Substitutions in a minibinder against a DUF3236 protein

The target is a DUF3236 domain-containing protein from Euryarchaeota.

Target sequence: MLEDLIGKAYLESAEDRRRGDRSEEVEAIREYIRSARRTVVPNWNAEKVDAINDVLRSFNLREAEHLQFNTNWADLTRMPALTKALMALDISGADLVIARGRLGVPGSGSLLVIMDSRGRLLSAAMSPPHVIHSMEVREAVRSEMTHALERIGFKR

Starting binder sequence: MSKRERRARLIDKAGRDLAEFLVDPDMKAGEEGKGPDLLLIAKVFEPDSEAGKEALARHLRKAMR

The predicted pose of the binder on its target:
């Protein structure tokens, strides 16, 4: 179970007995994502949700529900993407949250995160400022979503 | 090493691992010895982890300069 592996990894790290994730541990992350029955995307804009769902379908994963609400308050926080994800968990009780927002200060780039039902970060990807400014929002979202899944071992 | 000091070191390590994961487009999880510790990151970035966010920010500033 993923929770037990996370607790064990923390203890192993505390004892300096760990050198990054093992392949079977990342497999447990993938299985959690595959088994999610309810995935939500907190966003005002349906275009971003559509882009995320295009990618999820290409990986044969369940599509996310658009959790539409005012997320502007998150922009006042240090890392808006993480804040949006936690707001979504509080509102929805979903198994999986995919949230996207500013990486940090205005102009710092974008961060996409995948978060479990307990608010734990399972994967993430970013677009640096120079990439975002040269790219349409839909393209950036697709790239980030694809990257976040591929880097934890999902294949199309 | 005190319990508090140990926690602070793990938070810093998680922030560093996440920053490196974010800035290096070729970094993948699951390659023991090379990749990040996503399970440690998952534990540190549970809800209300301001210390984790601060550690991430410090390492990102260095990595993105």
């Amino acid at each position: 179970m993923l929770e037990d592996l996370i607790g064990k990894a923390y203890l192993e790290s505390a004892e300096d007995r760990r050198r990054g994730d093992r392949s079977e541990e990342v497999e447990a992350i993938r299985e959690y994502i595959r088994s999610a029955r309810r995935t939500v995307v907190p966003n005002w804009n349906a275009e971003k949700v559509d882009a995320i769902n295009d990618v999820l379908r290409s990986f044969n994963l369940r599509e996310a529900e658009h959790l539409q609400f005012n997320t502007n308050w998150a922009d006042l926080t240090r890392m808006p993407a993480l804040t949006k994800a936690l707001m979504a968990l509080d509102i929805s009780g979903a198994d999986l949250v995919i949230a996207r927002g500013r990486l940090g200060v205005p102009g710092s780039g974008s961060l996409l995160v995948i978060m479990d039902s307990r608010g734990r970060l399972l994967s993430a990807a970013m677009s640096p400022p120079h990439v975002i400014h040269s790219m349409e929002v839909r393209e950036a979202v697709r790239s980030e979503m694809t990257h976040a899944l591929e880097r934890i071992g999902f294949k199309r | 090493m005190s319990k508090r000091e140990r926690r602070a070191r793990l938070i810093d390590k998680a922030g560093r691992d996440l920053a490196e994961f974010l800035v290096d487009p070729d970094m993948k999880a699951g390659e023991e010895g090379k990749g990040p510790d996503l399970l440690l990151i998952a534990k540190v970035f549970e809800p209300d982890s301001e210390a984790g966010k601060e550690a991430l920010a410090r390492h990102l500033r260095k990595a993105m300069r």

Nothing here is measured: all structures and effects on binding are computed predictions.

The first candidate carries p.Leu56Lys in the binder's third helix, where leucine rests against target Met79. Incorporating it is predicted to leave affinity about the same. Lysine finds no lasting partner, which suggests that this hydrophobic contact is dispensable. The starting design remains the reference.

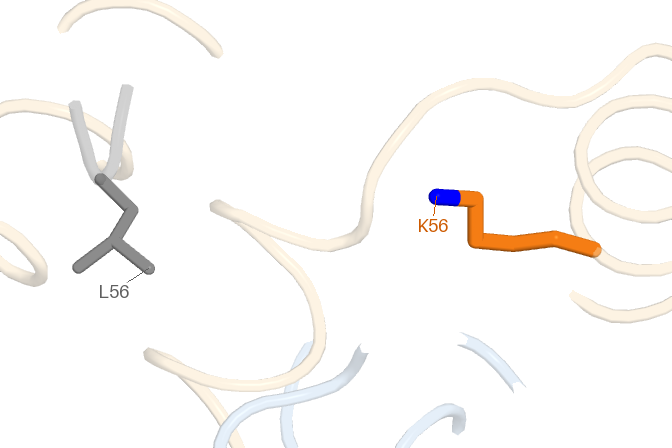
Close-up of p.Leu56Lys with the old binder laid onto the new pose, old side chain gray and new orange; target residues, blue in these views, are too distant to be drawn. Throughout, dashed lines are the polar contacts of just the one model drawn; the text follows the consensus of the predictions, so the two can differ.

Next is p.Glu31Asp, at a binder loop residue that only grazes target Asp21. In this variant, the binder's modelled hold on the target is essentially unchanged. The shorter acid is just as peripheral, so its length probably matters little. Glu31 stays.

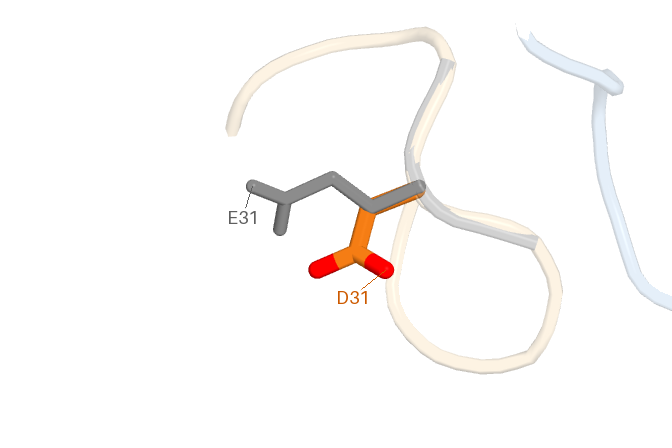
Close-up of p.Glu31Asp, with no target residue near enough to draw.

In the binder's first helix, p.Arg6His replaces an arginine lying against target Ala14. The variant's predicted affinity, set against the reference, comes out even. Histidine hydrogen-bonds to the backbone of that alanine, apparently trading one modest contact for another. It is not carried forward.

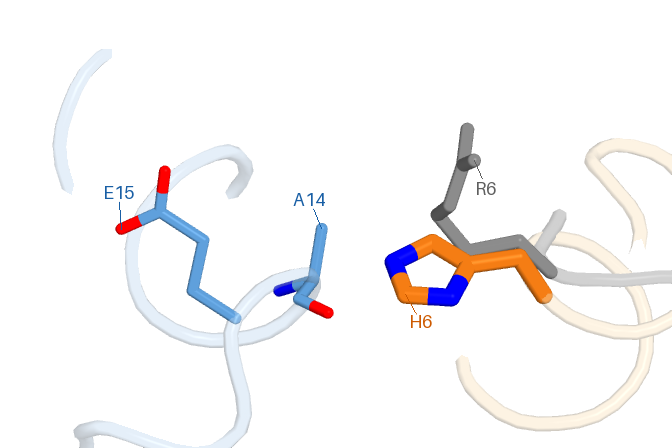
Close-up of p.Arg6His with target Ala14 and Glu15.

The substitution p.Ala42Val enlarges a residue of the binder's second helix that touches target Ile6. Incorporating it is expected to reduce affinity. Valine keeps that contact and reaches target Arg120 and Leu122, but binder Pro36 loses its backbone hydrogen bond to target Asp21 as the loop's contacts shift. A side chain that branches so close to the backbone may fit poorly here, and valine also favors helices less than alanine does. It is dropped.

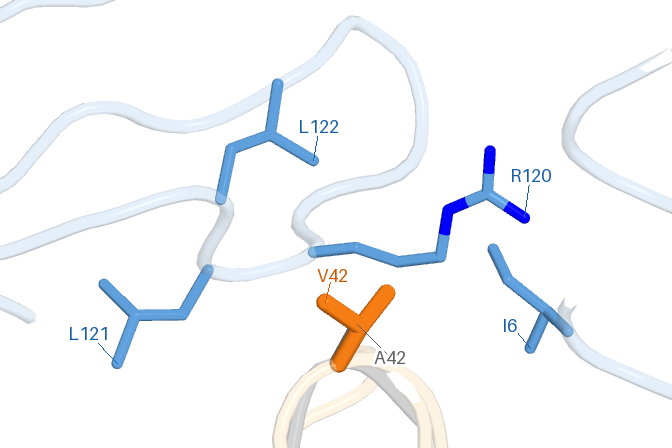
Close-up of p.Ala42Val with target Ile6, Arg120, Leu121 and Leu122.

With p.Asp37His, the binder's loop gives up an aspartate that hydrogen-bonds to target Ser13, lies against Arg18 and Gly20, and forms a salt bridge with Arg18, though it sits near the like-charged Asp21. The predicted hold is weaker. Histidine hydrogen-bonds to target Ser13 and Asp21, but the bridge to Arg18 is gone, as is the one from binder Glu32 to target Arg22. Charge pairing with this arginine-rich loop seems to outweigh the nearby repulsion. Asp37 stays.

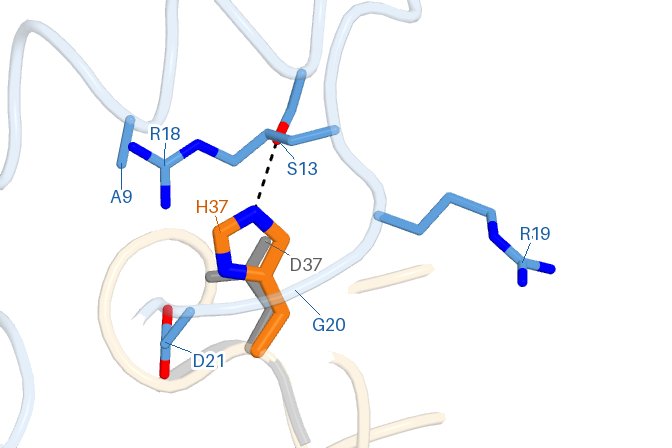
Close-up of p.Asp37His with target Ala9, Ser13, Arg18, Arg19, Gly20 and Asp21.

Near the binder's C-terminus, p.Met64Asn replaces a methionine that meets target Leu103 and Met126. Its computed affinity comes out level with the reference. The shorter, polar asparagine keeps neither contact, a loss that this design appears to absorb. The substitution is not kept.

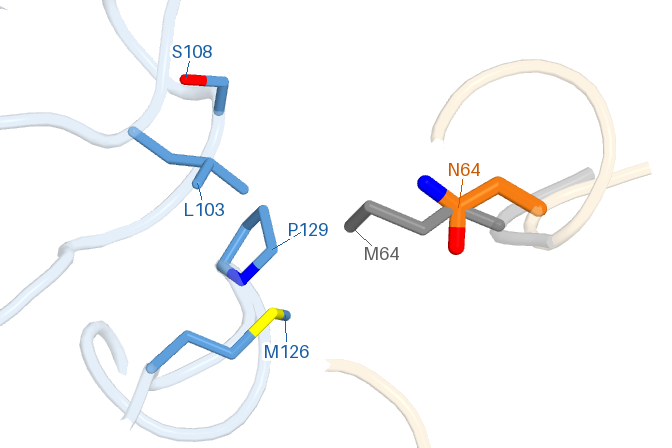
Close-up of p.Met64Asn with target Leu103, Ser108, Met126 and Pro129.

The candidate p.Leu38Ile alters the start of the binder's second helix, where leucine touches target Ile29 and hydrogen-bonds through its backbone to target Asp21. Incorporating it is not expected to alter affinity appreciably. Isoleucine preserves both interactions and adds contact with target Asp21 and Leu122, so either hydrophobic shape seems to serve. Leu38 stays.

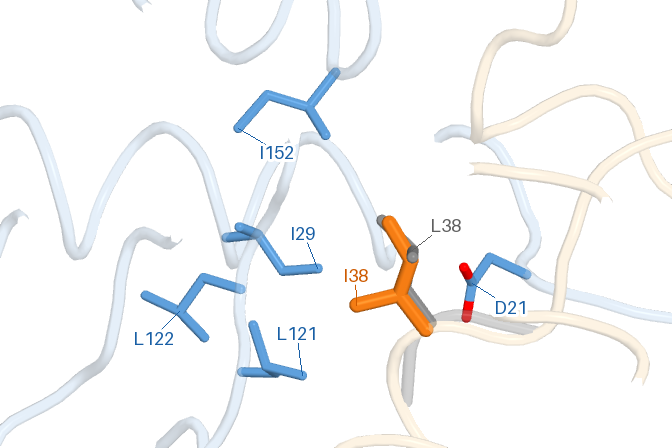
Close-up of p.Leu38Ile with target Asp21, Ile29, Leu121, Leu122 and Ile152.

In the binder's third helix, p.Arg61Glu reverses the charge of a residue with no persistent target contact. The modelled hold is stronger. Glutamate has no such contact either, so the interface does not explain the gain. An effect on overall charge or on the binder's own helix is possible. This candidate becomes the reference.

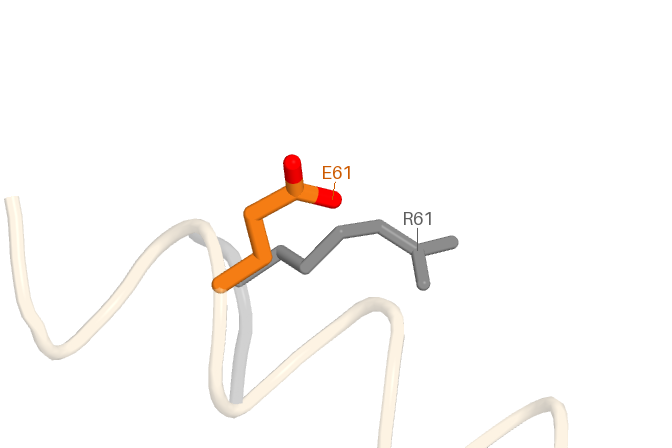
Close-up of p.Arg61Glu, with no target residue near enough to draw.

The substitution p.Phe21Lys falls in the binder's first helix, where phenylalanine lies against target Arg151 and hydrogen-bonds to it through the backbone. Predicted affinity comes out far behind the reference. Lysine hardly reaches the arginine, and binder Pro25 loses its backbone hydrogen bond to target His147. An aromatic ring can associate favorably with arginine, whereas another positive charge probably repels it. Phe21 stays.

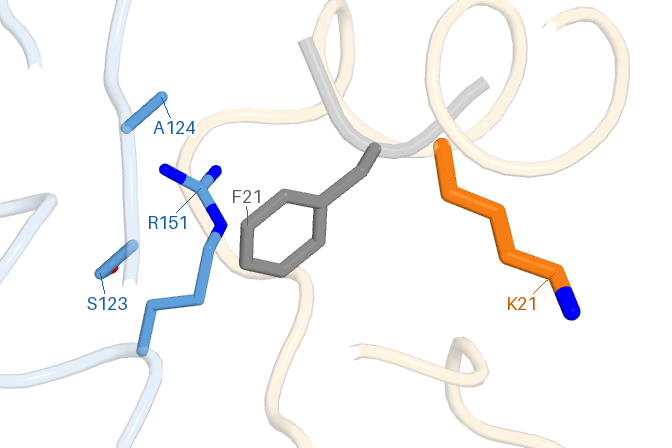
Close-up of p.Phe21Lys with target Ser123, Ala124 and Arg151.

Next, p.Leu40Ile changes a leucine in the binder's second helix that contacts target Tyr10 and Ser13. Incorporating it is predicted to reduce affinity. Isoleucine meets target Ala9 and Ser13 but not Tyr10, and binder Ala42 loses touch with target Ile6. The earlier branch in the side chain may disturb how this helix seats against the target's. It is dropped.

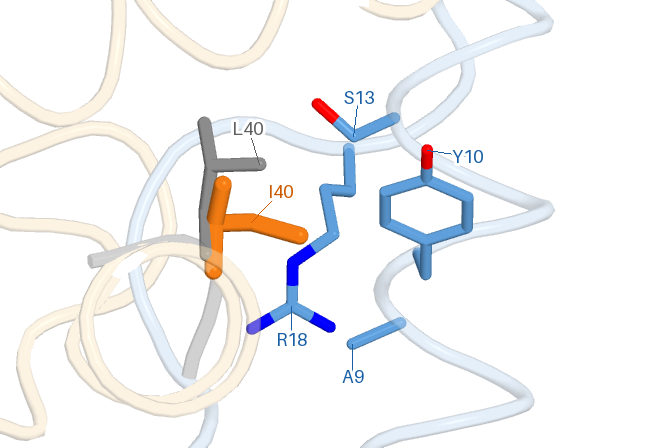
Close-up of p.Leu40Ile with target Ala9, Tyr10, Ser13 and Arg18.

The candidate p.Ala42Gln returns to the binder alanine beside target Ile6. In this variant, the computed hold is much stronger. Glutamine retains the Ile6 contact, extends to target Arg120 and Leu121, and hydrogen-bonds to the backbone of Leu121. Elsewhere, binder Val44 gains target Tyr10 as binder Leu40 lets go of it, binder Pro47 meets target Met115, and binder Glu50 forms a salt bridge with target Arg78. Unlike valine, glutamine is slim near the backbone and has a polar tip, which plausibly lets it reach a backbone partner without crowding. This candidate, which also carries p.Arg61Glu, becomes the reference.

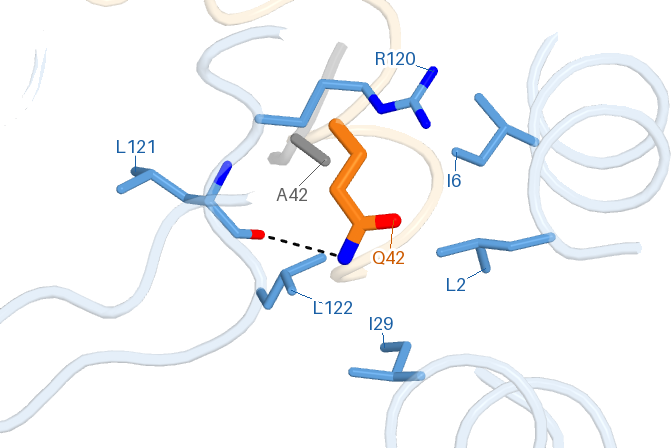
Close-up of p.Ala42Gln with target Leu2, Ile6, Ile29, Arg120, Leu121 and Leu122.

With p.Lys53Met, the binder's third helix loses the charge of a lysine that rests against target Met79 and Leu82. Predicted affinity falls far behind the reference. Methionine keeps both contacts, so local packing does not account for the drop. Farther away, binder Leu22, Ile41 and Val44 lose target Ala125, Leu121 and Tyr10 respectively, hinting at a wider shift in how the binder sits. Lys53 stays.

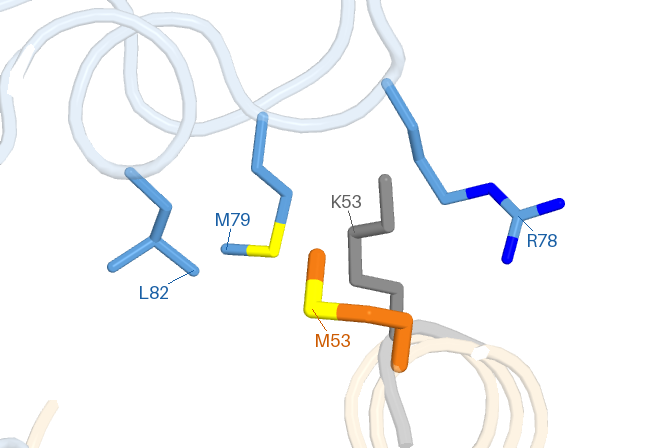
Close-up of p.Lys53Met with target Arg78, Met79 and Leu82.

The substitution p.Met64Asn is now applied to the current reference, in which the binder's methionine touches target Leu103. Incorporating it is expected to reduce affinity sharply. Asparagine again has no lasting partner, but this time binder Arg9 also loses its salt bridge with target Asp16, and binder Leu18 and Leu22 lose target Leu121 and Leu111. Since the same change was neutral in the starting design, the value of this anchor seems to depend on the rest of the binder. Met64 stays.

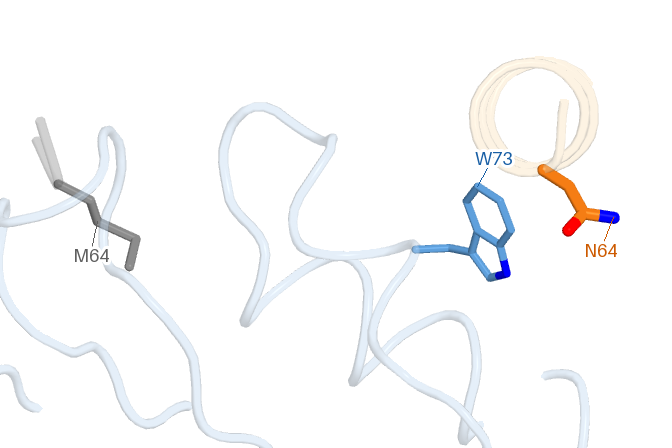
Close-up of p.Met64Asn with the old binder laid onto the new pose, showing target Trp73.

Next, p.Phe21Trp enlarges the binder ring that lies against target Arg151. The modelled hold is about the same. Tryptophan keeps that contact and the backbone hydrogen bond and adds target Ser123 and Ile152, while binder Met27 and Lys28 lose their contacts with Arg151. Taken with the lysine result, this suggests that aromatic character matters more than ring size. The reference is unchanged.

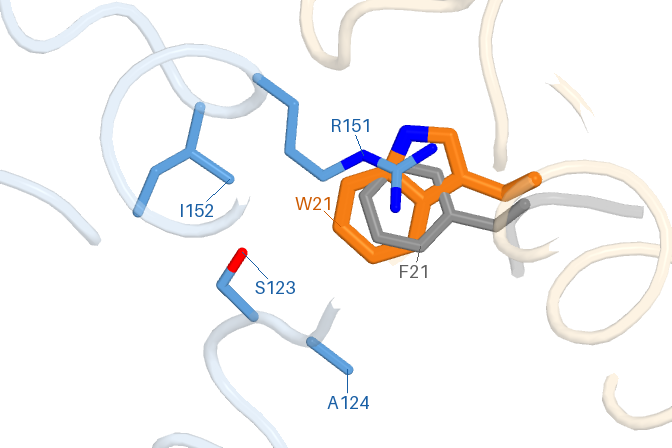
Close-up of p.Phe21Trp with target Ser123, Ala124, Arg151 and Ile152.

In the binder's first helix, p.Arg9Lys replaces an arginine that forms a salt bridge with target Asp16. Computed affinity comes out even with the reference. Lysine keeps the charge but not the bridge, so this pairing probably contributes little by itself. Arg9 stays.

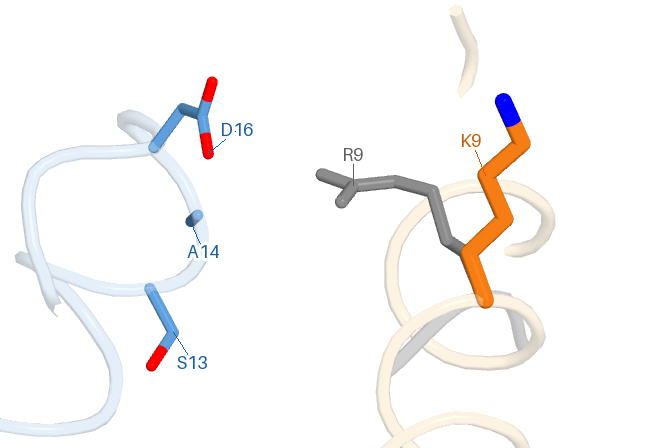
Close-up of p.Arg9Lys with target Ser13, Ala14 and Asp16.

The candidate p.Lys43Gln neutralizes a lysine in the binder's second helix that lies along target Ile6 and Tyr10. Incorporating it is predicted to make little difference to affinity. Glutamine preserves both contacts, which likely depend on the side chain's carbon stretch more than its charge. It is not carried forward.

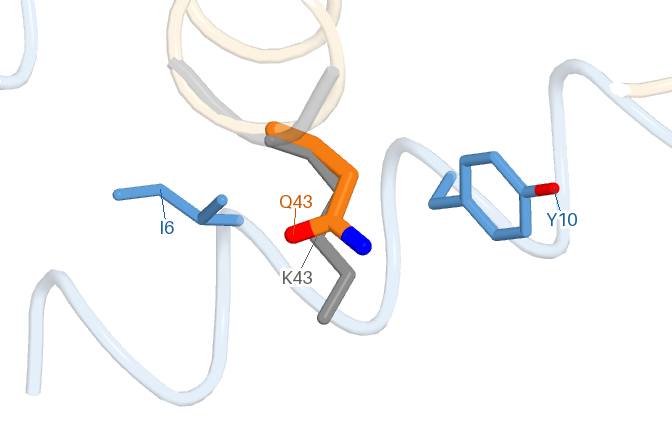
Close-up of p.Lys43Gln with target Ile6 and Tyr10.

The best design overall carries p.Ala42Gln and p.Arg61Glu. It is predicted to bind far better than the starting design, with a confidently modelled interface.

Final binder sequence: MSKRERRARLIDKAGRDLAEFLVDPDMKAGEEGKGPDLLLIQKVFEPDSEAGKEALARHLEKAMR

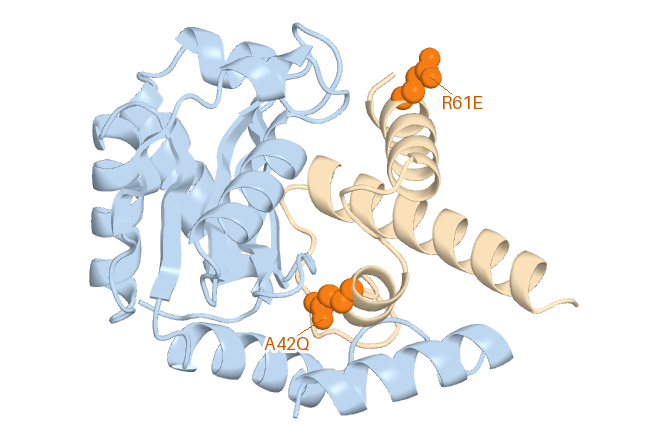
The final complex, target pale blue and binder pale orange, with side chains that differ from the start as orange spheres.

For this target, the predictions favor a binder whose second helix lays hydrophobic side chains against the target's first helix and Ile29. Leucine is preferred at binder position 40, while position 38 accepts leucine or isoleucine. At binder position 42 they favor glutamine, which reaches the backbone of target Leu121. They also favor an aromatic ring at binder position 21 against target Arg151, and aspartate at binder position 37 paired with target Arg18. Binder Leu22, Leu39 and the loop's backbone hydrogen bonds supply further contacts, though their importance is untested.

In the binder's third helix, the predictions favor Lys53 and Glu61, for reasons the contacts leave open, and Met64 against target Leu103 once the two retained substitutions are present. Binder positions 6, 9, 31, 43 and 56 tolerate the replacements tried. The choices to avoid on the binder are valine at 42, isoleucine at 40, lysine at 21, histidine at 37, methionine at 53 and, in the improved design, asparagine at 64. Extra contacts alone do not ensure a predicted gain, and a substitution that is neutral in one design can be costly in another.